Reshaping an antibody Fv against an ArsR family regulator

The starting design was an antibody Fv that sat against a mostly helical surface of a bacterial ArsR family transcriptional regulator, gripping it with the third loop of the heavy chain (HC) and the first and third loops of the light chain (LC). All structures and binding outcomes here were computed, and none was measured.

Target: MNKGELRLVTFFKLLGDESKFKIVSALKNGEKCVCVIYKELGLDQTLVSHHLSALKKIGLINGRKTGRWVYYSLNKGAFKEIEDIYGDILGVKSMKEVQSINCADKD

Starting design: VH: EVQLVESGGGLVQPGGSLRLSCAASGFTLSDYDMHWVRQATGKGLEWVSGIDDGDKPSYPDSVKGRFTISRENAKNSLYLQMNSLRAGDTAVYYCAREDFDPGPPDQGKEVWGQGTTVTVSS VL: DIQMTQSPSTLSASVGDRVTITCRASQSVYSFLAWYQQKPGKAPKLLIYKASNLESGVPSRFSGSGSGTEFTLTISSLQPDDFATYYCKQDLDPWTFGQGTKVEIK

Numbering runs sequentially along each chain, and residues without an HC or LC label belong to the target. HC Glu98, HC Asp99 and LC Asp91 formed salt bridges with Lys3, near the target's N-terminus. HC Pro102 rested on Thr10 and Ile58, while the first LC loop lay along the acidic helix running through Glu81 and Asp88.

The first step changed LC serine 31 to arginine, LC lysine 50 to glutamate and LC leucine 92 to isoleucine. The serine had hydrogen-bonded to Glu81, the lysine had sat near the like-charged Arg7, and the leucine had touched Asn2 while its backbone bonded to that of Lys3. The model said these changes greatly weakened the interface, and the start remained the current lead. No reliable pose emerged, so although the new charges looked complementary to the target, the loss could not be traced to any one change.

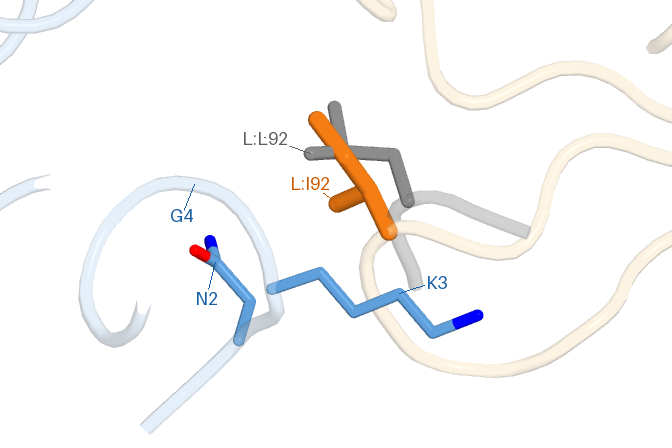
LC leucine 92 to isoleucine beside Asn2, Lys3 and Gly4, with the old side chain gray, the new one orange and target residues blue. Each close-up shows one of several predicted models, with close polar atoms joined by dashes; the text counts only contacts that most of the models share.

The next step changed LC tyrosine 30 to valine, LC phenylalanine 32 to leucine and LC leucine 92 to lysine. The tyrosine had lain across Glu81, Asp84, Ile85 and Asp88, hydrogen-bonding to Asp88; the phenylalanine had covered Lys3, Gly4 and Arg7; and the leucine had met Asn2 and Lys3. Relative to the current lead, the predicted interaction was far weaker, and the changes were dropped. The pose was uncertain. Smaller side chains probably could not replace the rings' broad surfaces, though a new positive charge near Lys3 may also have hurt.

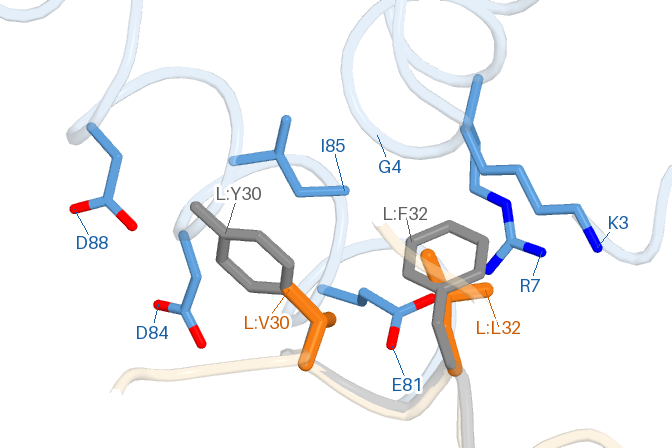
LC tyrosine 30 to valine and LC phenylalanine 32 to leucine, laid onto the earlier pose near Lys3, Gly4, Arg7, Glu81, Asp84, Ile85 and Asp88.

HC glutamate 98, which leaned on Lys3 and formed a salt bridge with it, was then changed to aspartate. Predicted affinity climbed, and this design became the current lead. The aspartate kept the salt bridge, and HC Pro102 gained contact with Leu6. A shorter acid may have held the same charge pair while letting the loop settle closer.

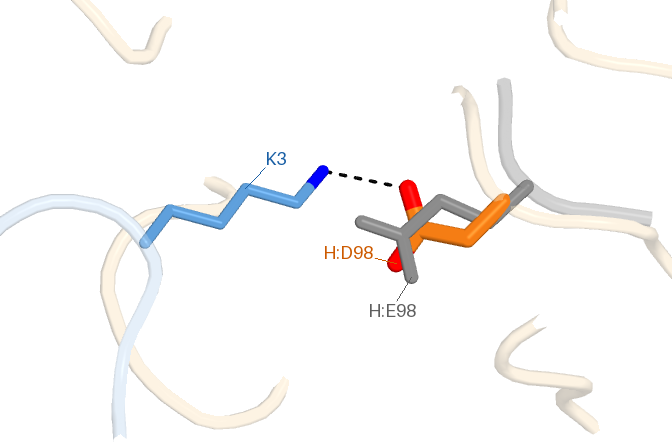
HC glutamate 98 to aspartate beside Lys3.

Next, LC serine 31 was changed to lysine. The serine had hydrogen-bonded to Glu81 through both backbone and side chain. Computed binding was lower, and the serine stayed. The variant had no dependable pose, but the result suggested that a compact hydroxyl suited this spot better than a long, positive side chain, even beside an acid.

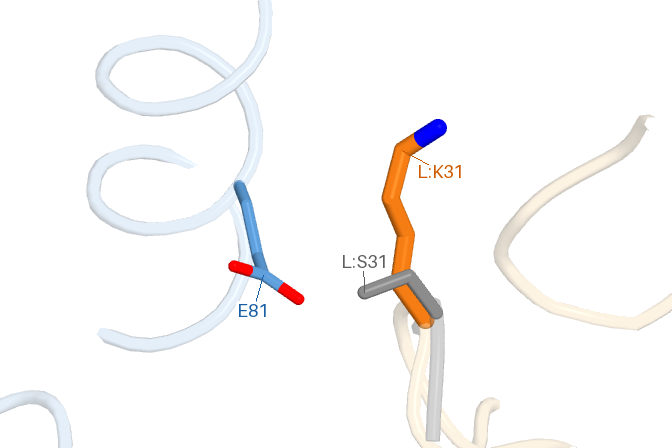
LC serine 31 to lysine beside Glu81.

The following step changed HC aspartate 101, the salt-bridge partner of Arg7, to glutamine. Bearing this substitution, the binder was predicted to bind with about the same strength, so the current lead stood. The glutamine only grazed Leu6, while LC Lys50 picked up a salt bridge to Glu81. Either the bridge to Arg7 was worth little or the new one made up for it.

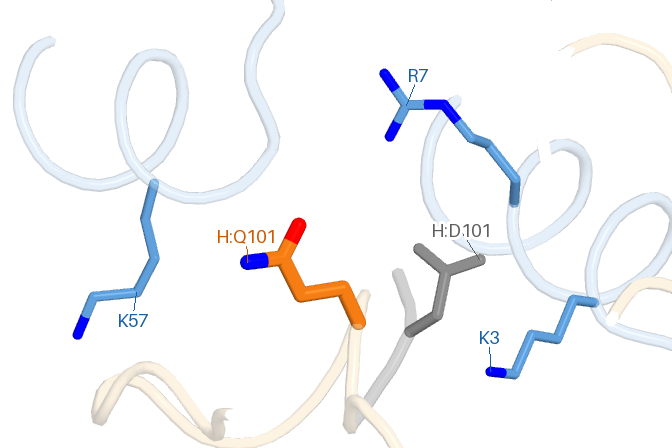
HC aspartate 101 to glutamine, with Lys3, Arg7 and Lys57.

HC phenylalanine 100 to tryptophan, HC glycine 103 to tryptophan and HC aspartate 106 to tyrosine came together. Of the old residues, only the glycine had brushed the target, at Lys57. What these changes did, basically, was leave predicted binding as it was, and they were set aside. HC Trp103 lay against Ile58 and hydrogen-bonded to its backbone, but the other new rings found no lasting partner, and HC Pro102 lost Thr10. The added bulk seemed to trade one contact for another.

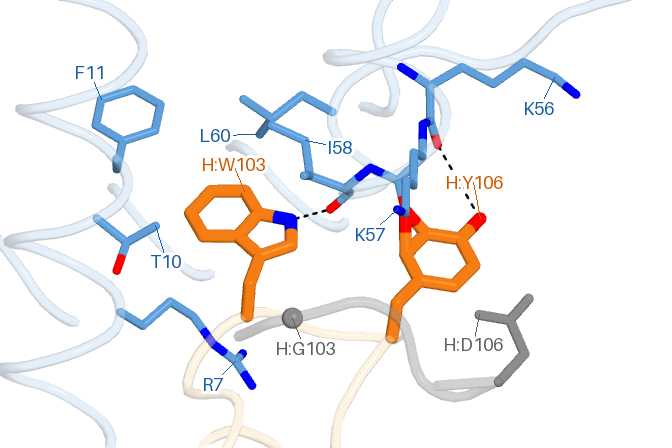
HC glycine 103 to tryptophan and HC aspartate 106 to tyrosine, with Arg7, Thr10, Phe11, Lys56, Lys57, Ile58 and Leu60.

HC aspartate 99, salt-bridged to Lys3, was next changed to tryptophan. The model said the interface held up about as well, and the change was not kept. The ring rested on Lys3, LC Asp91 swapped its salt bridge with that lysine for a backbone hydrogen bond, and HC Pro102 left Leu6. Lysine's hydrocarbon stem can support a ring, which may have offset the lost charge pairing.

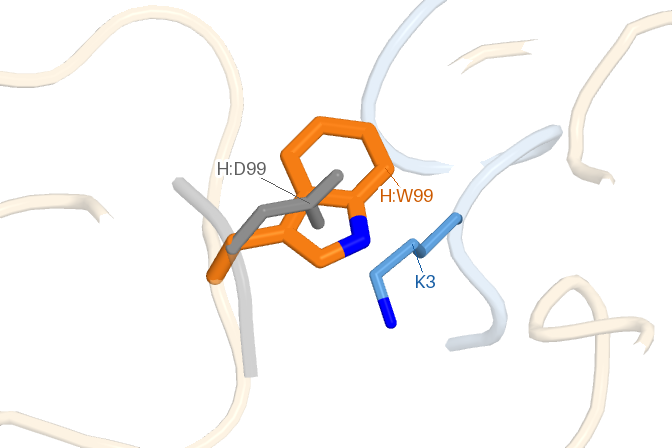
HC aspartate 99 to tryptophan beside Lys3.

Another step changed LC aspartate 91 to asparagine, at a position that had both pressed against Lys3 and paired with its charge. Relative to the current lead, the modelled interaction was neither stronger nor weaker, and the aspartate was retained. The asparagine scarcely reached Lys3. With HC Asp98 and HC Asp99 still present, this acid was probably redundant.

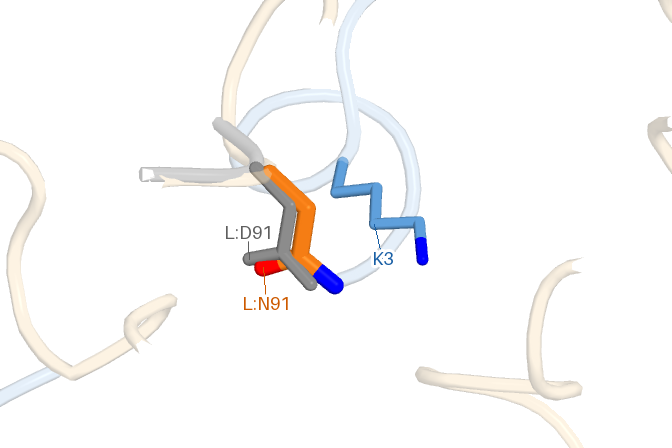
LC aspartate 91 to asparagine beside Lys3.

LC tyrosine 30 to asparagine, LC serine 31 to tyrosine and LC phenylalanine 32 to aspartate followed. The old tyrosine and serine had held the acidic helix, and the phenylalanine had covered Lys3 and Gly4. Predicted affinity fell steeply, and the changes were discarded. No pose could be trusted. As before, losing both rings accompanied a large drop, though the bulky replacement for the serine could have contributed.

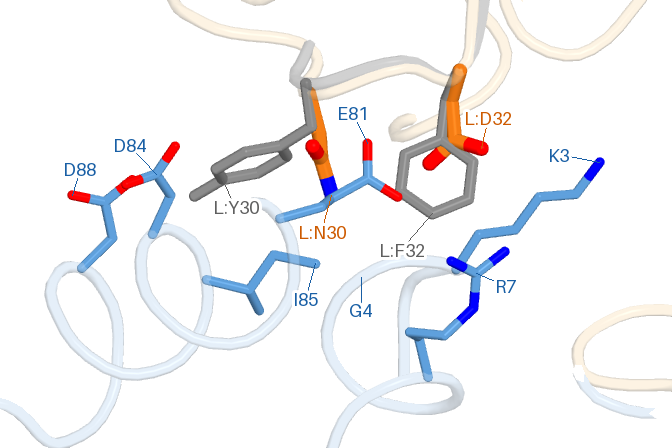
LC tyrosine 30 to asparagine and LC phenylalanine 32 to aspartate, laid onto the earlier pose near Lys3, Gly4, Arg7, Glu81, Asp84, Ile85 and Asp88.

The next step changed HC phenylalanine 100 to tryptophan, HC proline 104 to glutamine and HC lysine 109 to glycine. Only the proline had been in steady contact, with Lys57. Computed binding was higher, making this the current lead. HC Trp100 now lay on Lys3 and Leu6, HC Gln104 kept Lys57, HC Pro105 reached Arg7 and Ile58, and LC Lys50 paired with Glu81. Meanwhile HC Asp99 and HC Asp101 lost their salt bridges, and HC Pro102 left Thr10. The same tryptophan had found no partner earlier, so the glutamine and glycine may have let the loop reseat, favoring nonpolar contact over charge pairs.

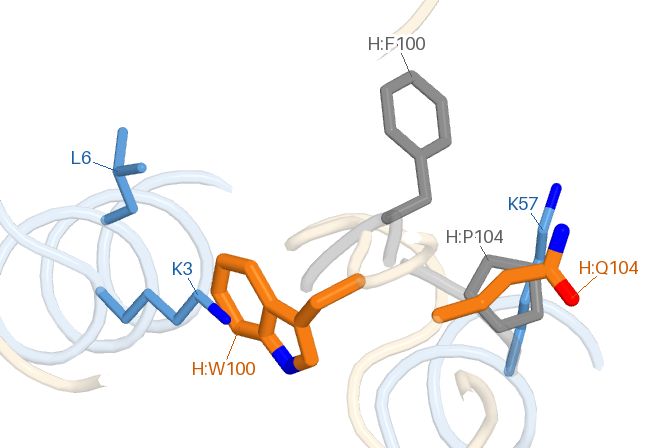
HC phenylalanine 100 to tryptophan and HC proline 104 to glutamine, with Lys3, Leu6 and Lys57.

Then came HC aspartate 98 to serine, HC aspartate 106 to arginine and LC aspartate 93 to valine. The first had bridged to Lys3, while the others had only skimmed Gly59 and Asn2, respectively. Bearing these substitutions, the binder was expected to bind far less strongly, and the current lead stood. Neither the serine nor the arginine engaged the target, and the valine stayed marginal. HC Trp100 and HC Pro102 made new contacts at Lys3, but the loop lost its holds on Leu6 and Lys57. Removing the acid at HC 98 was a plausible cause, as was making the binder more positive against a basic surface.

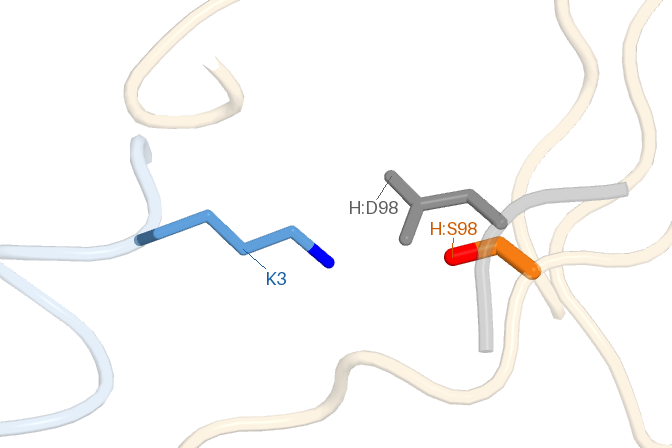
HC aspartate 98 to serine beside Lys3.

Another step changed LC serine 31 to threonine, LC aspartate 91 to tyrosine and LC aspartate 93 to glutamate. These positions had bonded to Glu81, bridged to Lys3 and brushed Asn2, respectively. In effect, the changes left predicted binding where it was, and none was adopted. The threonine preserved the hydrogen bonds to Glu81 and nestled against it, supporting the case for a small hydroxyl. The tyrosine lay on Lys3 with a backbone hydrogen bond, the glutamate stayed peripheral, and LC Lys50 lost its salt bridge.

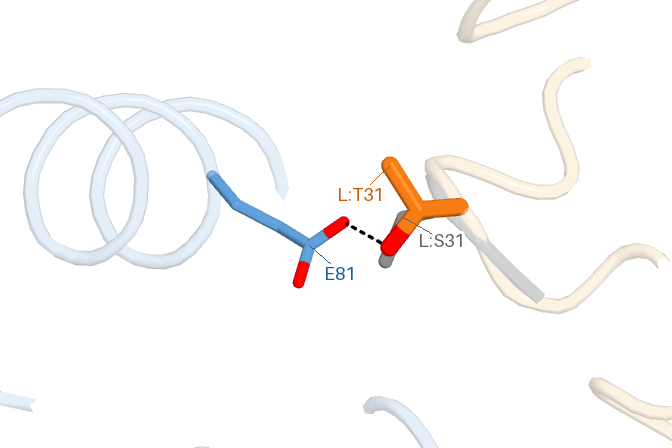
LC serine 31 to threonine beside Glu81.

HC proline 102 to leucine, HC aspartate 106 to glutamine and LC leucine 92 to serine were tried next. The proline had rested on Leu6, the aspartate had grazed Gly59, and the leucine had met Asn2 and the Lys3 backbone. The model said the interface was much weaker, so the changes were dropped. Without a credible pose, the cause stayed open. The proline may have braced its loop, and every replacement of LC Leu92 had accompanied a large loss, though never as a lone change.

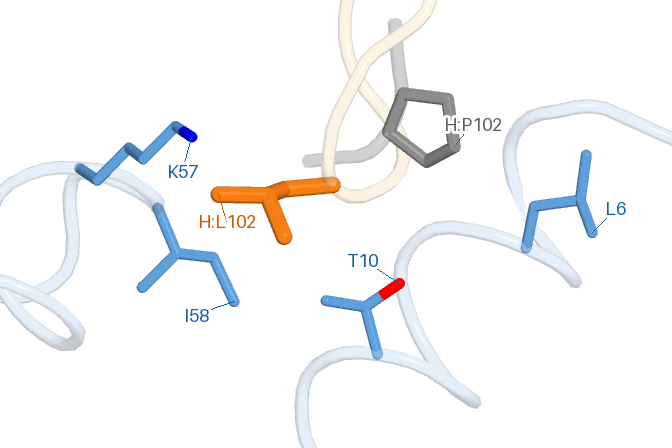
HC proline 102 to leucine, with Leu6, Thr10, Lys57 and Ile58.

HC aspartate 101, by now without a steady target contact, was then changed to threonine. Relative to the current lead, the predicted interaction was about equal, and the aspartate remained. The threonine made no lasting contact either, and LC Lys50 no longer sat close to Arg7. Like the earlier glutamine, this suggested that the position did not need a charge.

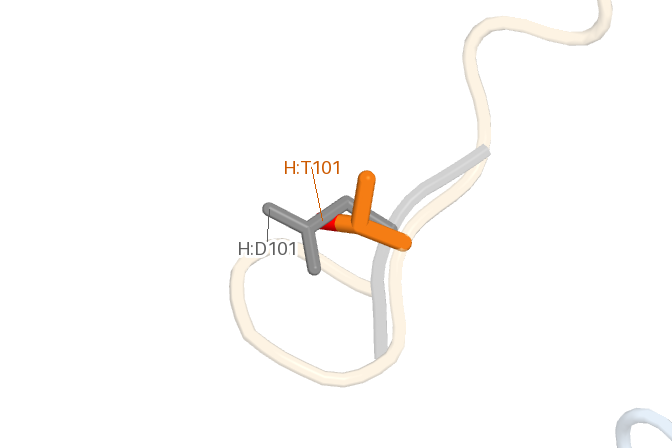
HC aspartate 101 to threonine, with no target residue near enough to be drawn.

The next step changed HC glycine 103 to tryptophan, LC asparagine 53 to serine and LC proline 94 to asparagine. The glycine had lightly touched Lys57 and Ile58, and the LC residues had made no steady contact. Predicted affinity rose, and this became the current lead. HC Trp103 lay on Thr10 and Lys13, the new LC residues stayed off the target, and LC Lys50 lost its bridge to Glu81. The reshaped loop may have steered the ring to a better site than before, although indirect help from the LC changes could not be excluded.

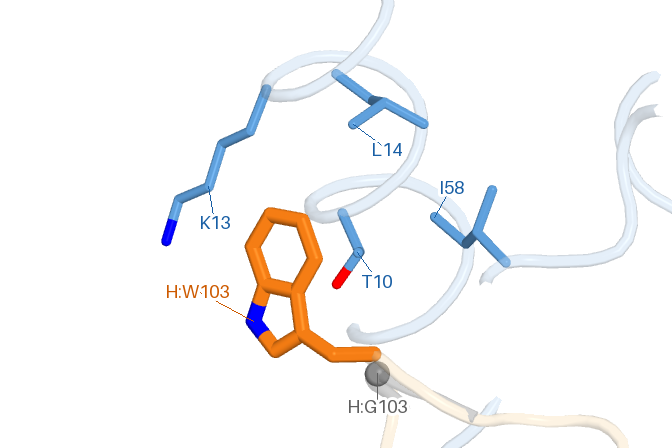
HC glycine 103 to tryptophan, with Thr10, Lys13, Leu14 and Ile58.

LC aspartate 93, then resting against Asn2, was changed to glycine. Computed binding was steady, and the change was not kept. The glycine hardly touched Asn2 and LC Phe32 lost Gly4, while LC Asp91 and LC Leu92 gained contacts with Lys3 and LC Lys50 regained Glu81. These small shifts apparently cancelled out.

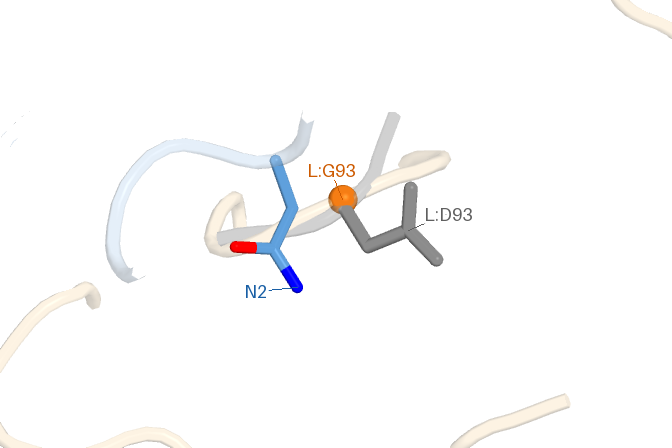
LC aspartate 93 to glycine beside Asn2.

The best design carried HC Asp98, Trp100, Trp103, Gln104 and Gly109, together with LC Ser53 and Asn94. It was predicted to bind far better than the start, with a confidently modelled interface.

Final design: VH: EVQLVESGGGLVQPGGSLRLSCAASGFTLSDYDMHWVRQATGKGLEWVSGIDDGDKPSYPDSVKGRFTISRENAKNSLYLQMNSLRAGDTAVYYCARDDWDPWQPDQGGEVWGQGTTVTVSS VL: DIQMTQSPSTLSASVGDRVTITCRASQSVYSFLAWYQQKPGKAPKLLIYKASSLESGVPSRFSGSGSGTEFTLTISSLQPDDFATYYCKQDLDNWTFGQGTKVEIK

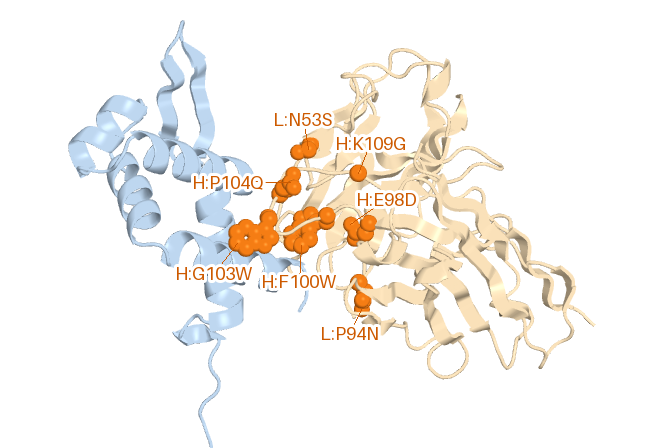
The whole final complex, with the target pale blue, the binder pale orange and side chains that differ from the start as orange spheres.

The predictions favored a binder built around Lys3, with a short acid at HC 98 to meet its charge and aromatic rings at HC 100 and LC 32 against its stem. They favored a third HC loop that spread over the neighboring surface: tryptophan at 100 and proline at 102 on Leu6, tryptophan at 103 on Thr10 and Lys13, glutamine at 104 on Lys57, and proline at 105 on Arg7 and Ile58. The tryptophans came with gains only in certain combinations. The acidic helix was best served by tyrosine at LC 30 and a small hydroxyl at LC 31, with leucine retained at LC 92 beside Asn2.

The acids at HC 99, HC 101, LC 91 and LC 93 could each be replaced with little predicted effect. The predictions argued against a long or bulky residue at LC 31 and, less directly because the changes came in groups, against losing the rings at LC 30 and 32, the acid at HC 98, the proline at HC 102 or the leucine at LC 92.